# Shaping a nanobody against an RcnB family protein

The starting design is a nanobody (VHH) set against an RcnB family protein from Phenylobacterium sp. All structures and outcomes here are computed predictions, not laboratory measurements.

Target: APQHWQAGRSPTVFQSQARFHAGGYRPPQGYYARSWGYGQFLPRTWFARNYWLSDFLDFGLPYPPPGFTWVRVGPDALMIDQYSGRIVQVVRGIFW

Starting nanobody: EVQLVESGGGLVQAGGSLRLSCVASGIIISSNTLAWYRQPPGNERDWVATIIGDYTLYADSVKGRFTVSRDNAKNTLYLQMNSLEPEDTATYYCWDATRKIWGQGTLVTVSS

Numbering is sequential along each chain, with no antibody scheme.

The binder lies across a proline-rich target loop. Its Thr33 packs on Pro62, Thr50 on Pro65, and framework Trp47 on Pro65 and Pro66. In CDR2, Ile52 meets the target's Met79 and Gln89, Asp54 meets Pro11, Tyr55 meets Tyr38 and Val88, and Leu57 meets Phe68. In CDR3, Trp95 and Ala97 rest on target Tyr63, Ala97 adding a backbone-to-backbone hydrogen bond, while Lys100 touches the target's own Leu57.

Each variant is built from and compared with the incumbent, the best design so far. Replacements always refer to the binder.

## 1. D54I

Problem: What does D54I, in CDR2, do to the starting design?

Solution: The variant ranks worse and is dropped. Asp54 packs on target Pro11, but with isoleucine the binder cannot be placed reliably. That contact does not explain the loss.

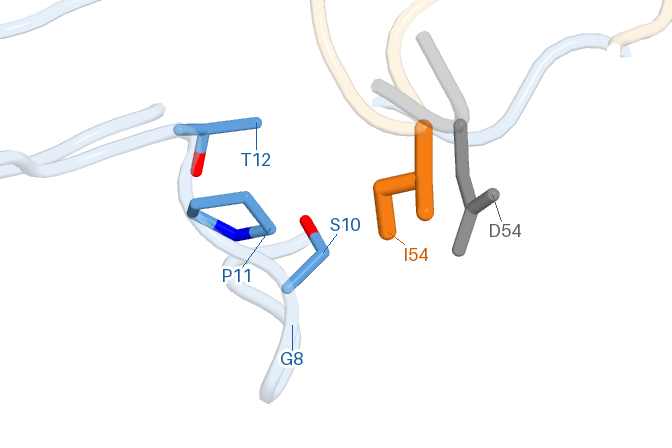
D54I near target Pro11 and Thr12, with the old side chain gray, the new one orange and target residues blue. Throughout, dashed lines are the polar contacts of just the one model drawn; the text counts only contacts that most of the models share.

## 2. T33L/G53K

Problem: How does T33L/G53K, spanning CDR1 and CDR2, fare?

Solution: It is expected to be a weaker binder, so the start remains the incumbent. Thr33 rests on target Pro62, while Gly53 has no steady partner. Both replacements add bulk and may crowd the interface, though no dependable pose emerges to show it.

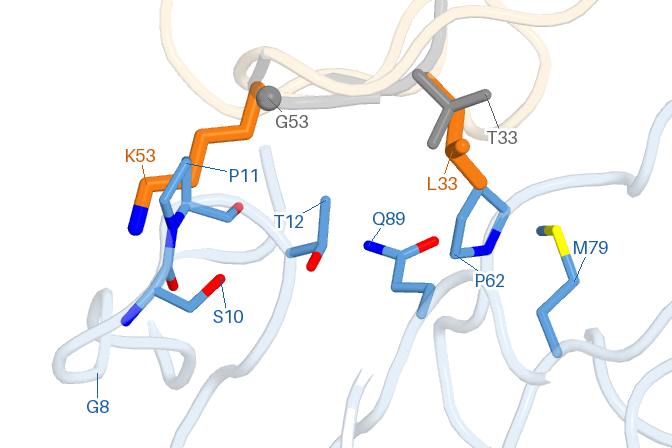
T33L/G53K laid onto the incumbent's pose, near target Pro11, Thr12 and Pro62.

## 3. G53A/Y55E

Problem: What follows from G53A/Y55E, both in CDR2?

Solution: This variant ranks better and becomes the incumbent. Ala53 grazes target Pro11 and Thr12. Glu55 keeps the tyrosine's packing on Tyr38 and Val88, adding a hydrogen bond to Tyr38 and a salt bridge with Arg86. Binder Lys100 loses target Leu57. Pairing opposite charges plausibly helps, but the replacements share the credit.

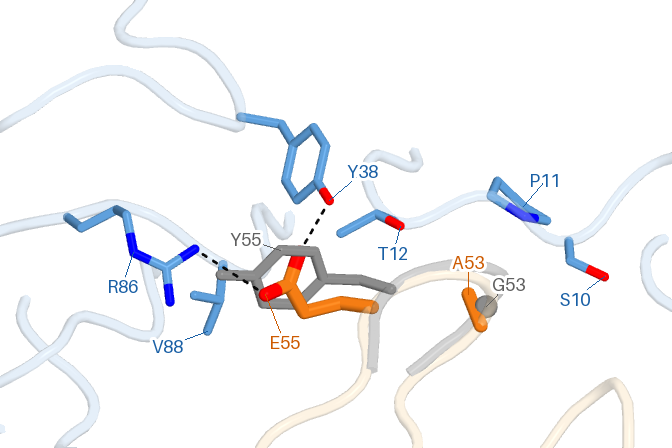
G53A/Y55E with target Pro11, Thr12, Tyr38, Arg86 and Val88.

## 4. S31T/T98P

Problem: Where does S31T/T98P, in CDR1 and CDR3, rank?

Solution: It ranks far worse and is discarded. Ser31 has no steady contact and Thr98 only brushes target Pro62, yet the variant lacks a reliable pose. Proline restricts the backbone and might distort CDR3 beside the hydrogen-bonded Ala97.

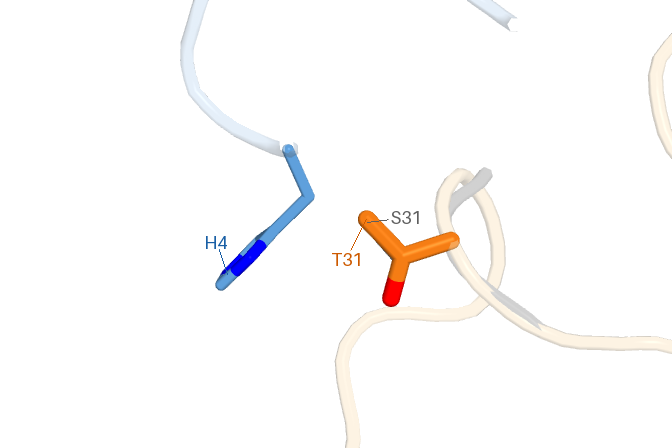
S31T laid onto the incumbent's pose, near target His4.

## 5. E55I/A97W

Problem: How does E55I/A97W, in CDR2 and CDR3, compare?

Solution: A far weaker binder is expected, and the incumbent stays. The complex becomes uncertain. Isoleucine cannot reproduce Glu55's polar bonds to target Tyr38 and Arg86, and tryptophan may not fit where Ala97 meets Tyr63. Either could be responsible.

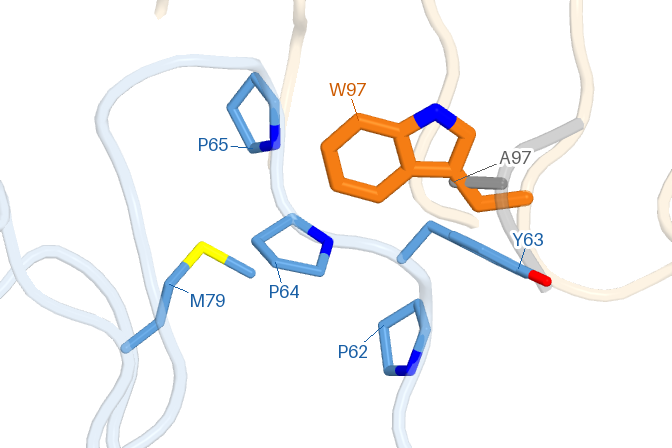
A97W laid onto the incumbent's pose, near target Pro62, Tyr63 and Pro65.

## 6. D54Y/A97G

Problem: What happens with D54Y/A97G, in the same loops?

Solution: The pair ranks worse and is set aside. The binder shifts, and Tyr54 packs on target Ser10 and Pro11, where Asp54 only skims Thr12. Gly97 loses the backbone hydrogen bond and packing with Tyr63, merely grazing target Leu57, Pro62 and Tyr63. Glycine's flexibility may loosen this anchor.

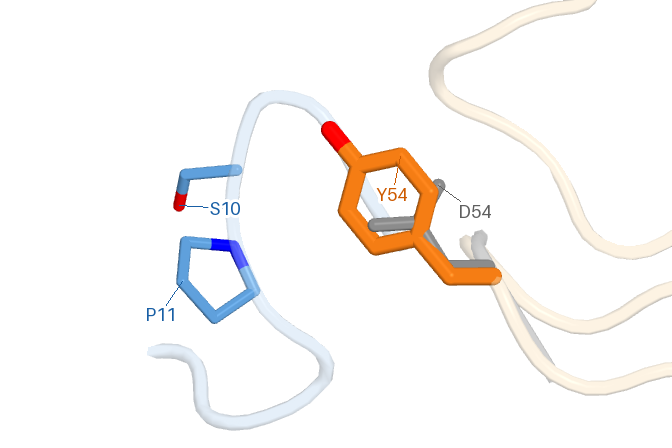
D54Y with target Ser10 and Pro11.

## 7. E55F

Problem: What is the effect of E55F alone?

Solution: The variant ranks far worse, leaving Glu55 in place. No trustworthy pose is found. Phenylalanine can neither hydrogen-bond to target Tyr38 nor pair with Arg86, which suggests that this site rewards polar chemistry over nonpolar bulk.

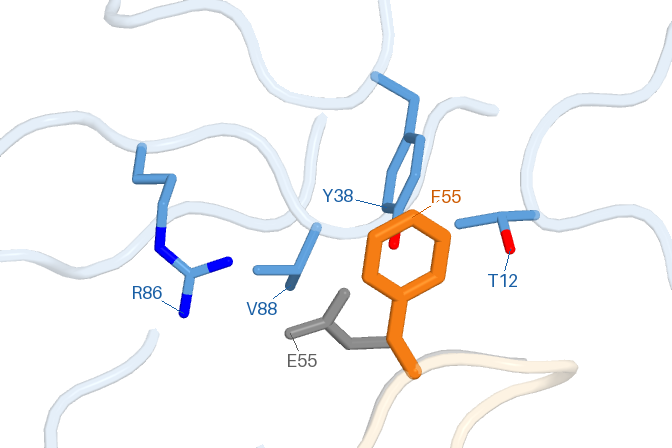
E55F laid onto the incumbent's pose, near target Tyr38, Arg86 and Val88.

## 8. I28P/A97V

Problem: How does I28P/A97V, in CDR1 and CDR3, perform?

Solution: It is expected to be a much weaker binder and is not kept. Its placement is unresolved. Ile28 has no steady partner, though proline could reshape CDR1. Branched valine might disturb Ala97's close approach to target Tyr63.

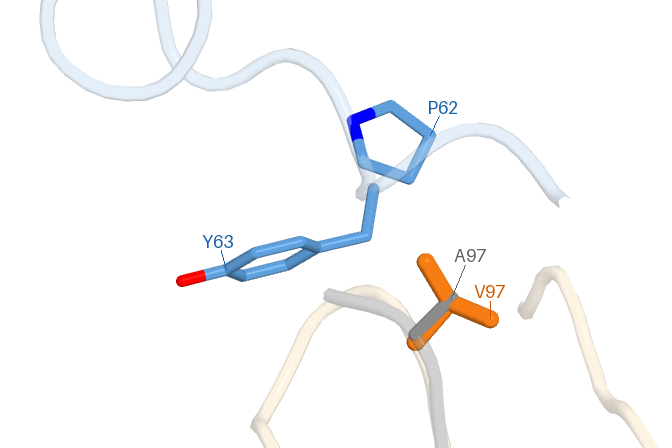
A97V laid onto the incumbent's pose, near target Pro62 and Tyr63.

## 9. A97F

Problem: What does A97F do by itself?

Solution: It ranks far worse, so Ala97 stays. This replacement alone is enough to lose a credible pose. Together with the tryptophan and valine variants, it suggests little room where the binder's backbone bonds to target Tyr63.

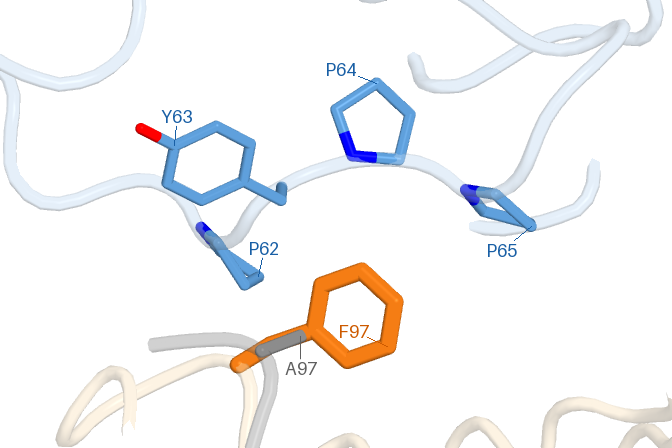
A97F laid onto the incumbent's pose, near target Pro62, Tyr63 and Pro65.

## 10. A53T/E55Y

Problem: How does the CDR2 pair A53T/E55Y fare?

Solution: The incumbent holds, as the variant is expected to be a far weaker binder. No clear pose forms. Tyrosine cannot make the salt bridge with target Arg86, but the start manages a pose with Tyr55, so the larger Thr53 near Pro11 and Thr12 may contribute.

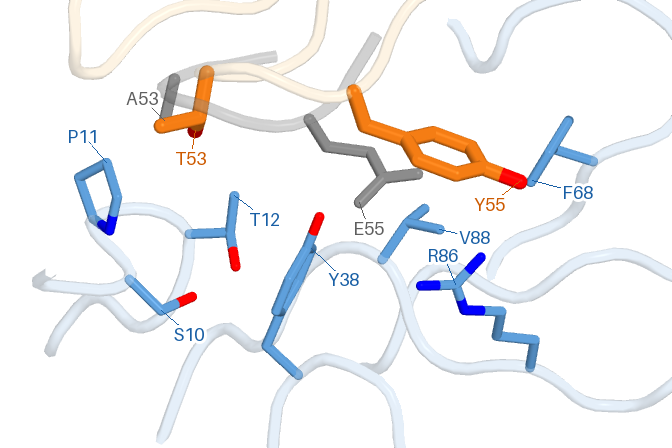
A53T/E55Y with target Pro11, Thr12, Tyr38 and Arg86.

## 11. E55D/T98G

Problem: What comes of E55D/T98G, in CDR2 and CDR3?

Solution: This pair ranks far worse and is dropped, with its position on the target uncertain. Aspartate keeps the charge but may be too short to reach target Tyr38 and Arg86. Glycine could also slacken CDR3 near Pro62, so the cause stays open.

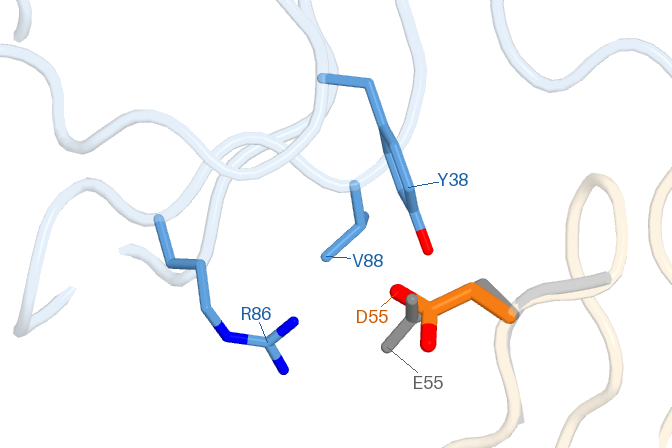
E55D laid onto the incumbent's pose, near target Tyr38, Arg86 and Val88.

## 12. I52R/L57Y

Problem: Where does I52R/L57Y, within CDR2, rank?

Solution: It ranks far worse and is not carried forward. Ile52 packs on target Met79 and Gln89, and binder Leu57 on Phe68, whereas the variant has no dependable pose. A long charged side chain and a larger ring may both suit this mostly nonpolar strand surface poorly.

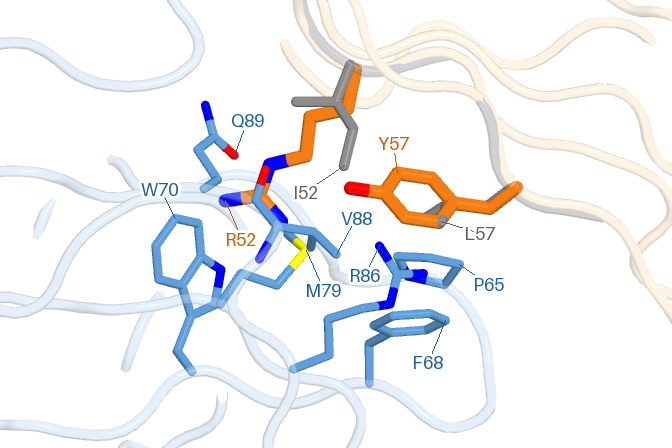
I52R/L57Y laid onto the incumbent's pose, near target Phe68, Met79 and Gln89.

## 13. L57I

Problem: What does L57I change on its own?

Solution: The variant is expected to be a stronger binder and takes over as incumbent. Ile57 keeps the contact with target Phe68 and adds Pro65. The pose shifts, bringing Ile52 onto Pro65 too, while Glu55 leaves Val88. Isoleucine is leucine's size but branches nearer the backbone, which apparently fits this patch better.

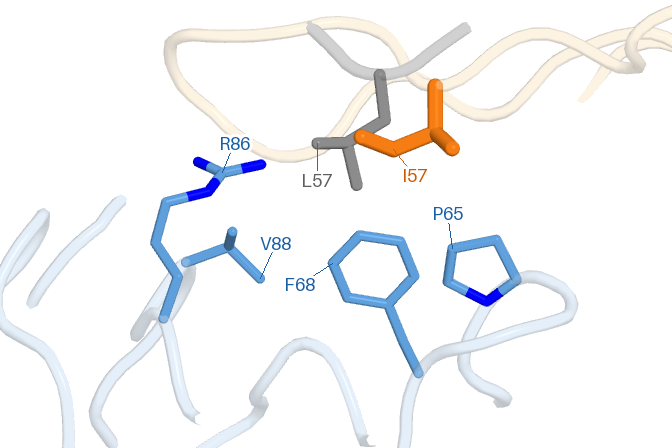
L57I with target Pro65 and Phe68.

## 14. S31T/D54I

Problem: How does S31T/D54I, in CDR1 and CDR2, compare?

Solution: It ranks better, and both replacements are kept. Thr31, like serine, has no steady contact. With another shift in pose, Ile54 packs on target Pro11 and Thr12, where Asp54 only grazes Pro11 and Tyr38. Nonpolar packing may help, but D54I alone ranks worse in the starting design, so any benefit seems to depend on the intervening replacements or on Thr31.

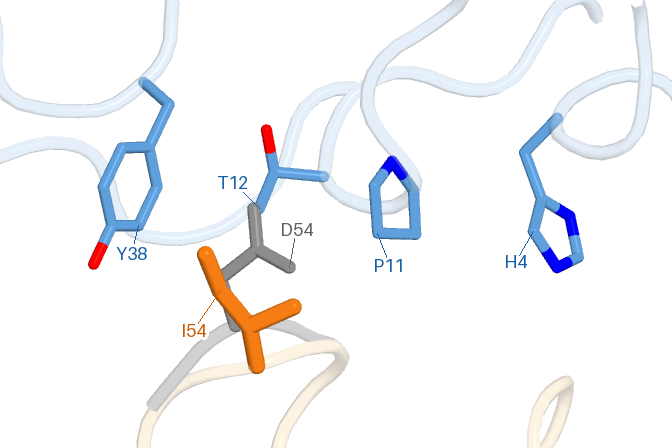
D54I with target Pro11, Thr12 and Tyr38.

## 15. I52S

Problem: What is the result of I52S, in CDR2?

Solution: A far weaker binder is expected, so Ile52 remains. It packs on target Pro65 and Met79, and with serine the binder has no reliable placement. A small polar side chain probably leaves that hydrophobic space unfilled.

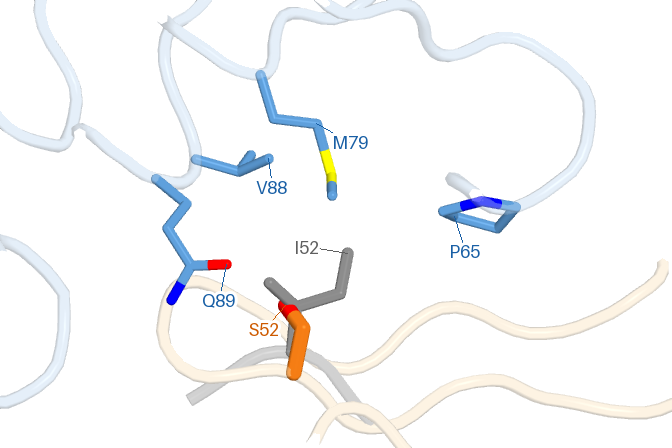
I52S laid onto the incumbent's pose, near target Pro65 and Met79.

## 16. T33E/T98I

Problem: How does T33E/T98I, in CDR1 and CDR3, fare?

Solution: The variant ranks worse and the incumbent stands. Both positions still pack on target Pro62, and Ile98 adds Trp5. The contacts do not explain the decline, although placing a charge against proline may be costly.

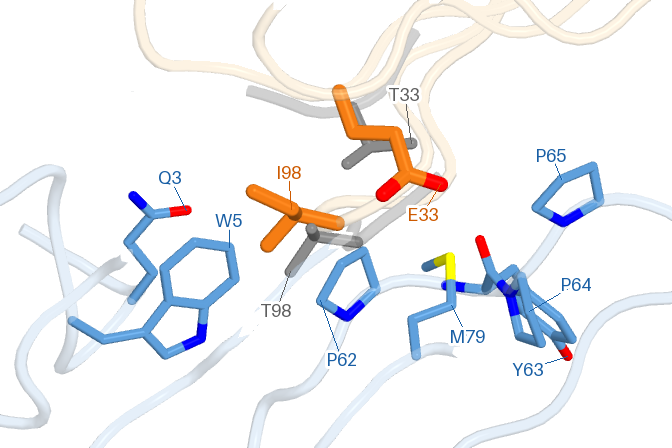
T33E/T98I with target Trp5 and Pro62.

## What this target wants

The best design is variant 14, carrying S31T/G53A/D54I/Y55E/L57I. It ranks far better than the start, and its interface is predicted with moderate confidence.

Final nanobody: EVQLVESGGGLVQAGGSLRLSCVASGIIISTNTLAWYRQPPGNERDWVATIIAIETIYADSVKGRFTVSRDNAKNTLYLQMNSLEPEDTATYYCWDATRKIWGQGTLVTVSS

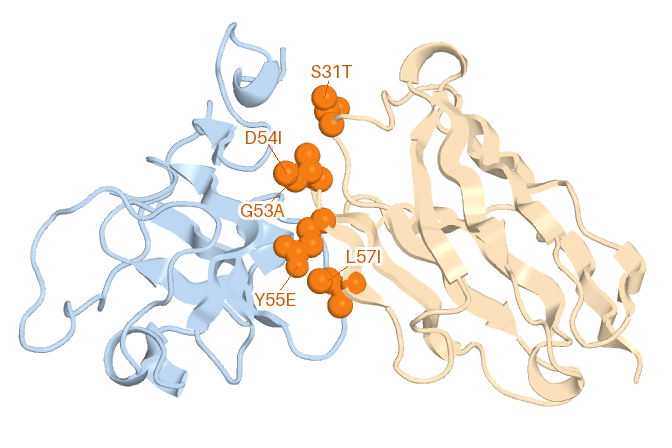
The final complex, target pale blue and binder pale orange, with side chains that differ from the start as orange spheres.

The predictions favor close packing along the target's proline-rich loop. Binder Thr33 and Thr98 cover Pro62, Trp47 and Thr50 cover Pro65, and Trp95 and Lys100 meet Tyr63, though none of these is varied alone. Position 97 favors alanine, small enough to let its backbone bond to Tyr63.

In CDR2, the predictions favor branched hydrophobic side chains: Ile52 against target Pro65 and Met79, and Ile57 against Pro65 and Phe68. Position 55 favors glutamate, which reaches both Tyr38 and Arg86. Small Ala53 and nonpolar Ile54 suit the Pro11–Thr12 loop, at least in the final combination.

The clearest things to avoid are a bulky ring at binder position 97, a nonpolar ring at 55 and a small polar residue at 52. Variants that add proline or glycine to the loops also rank worse, though always alongside another replacement.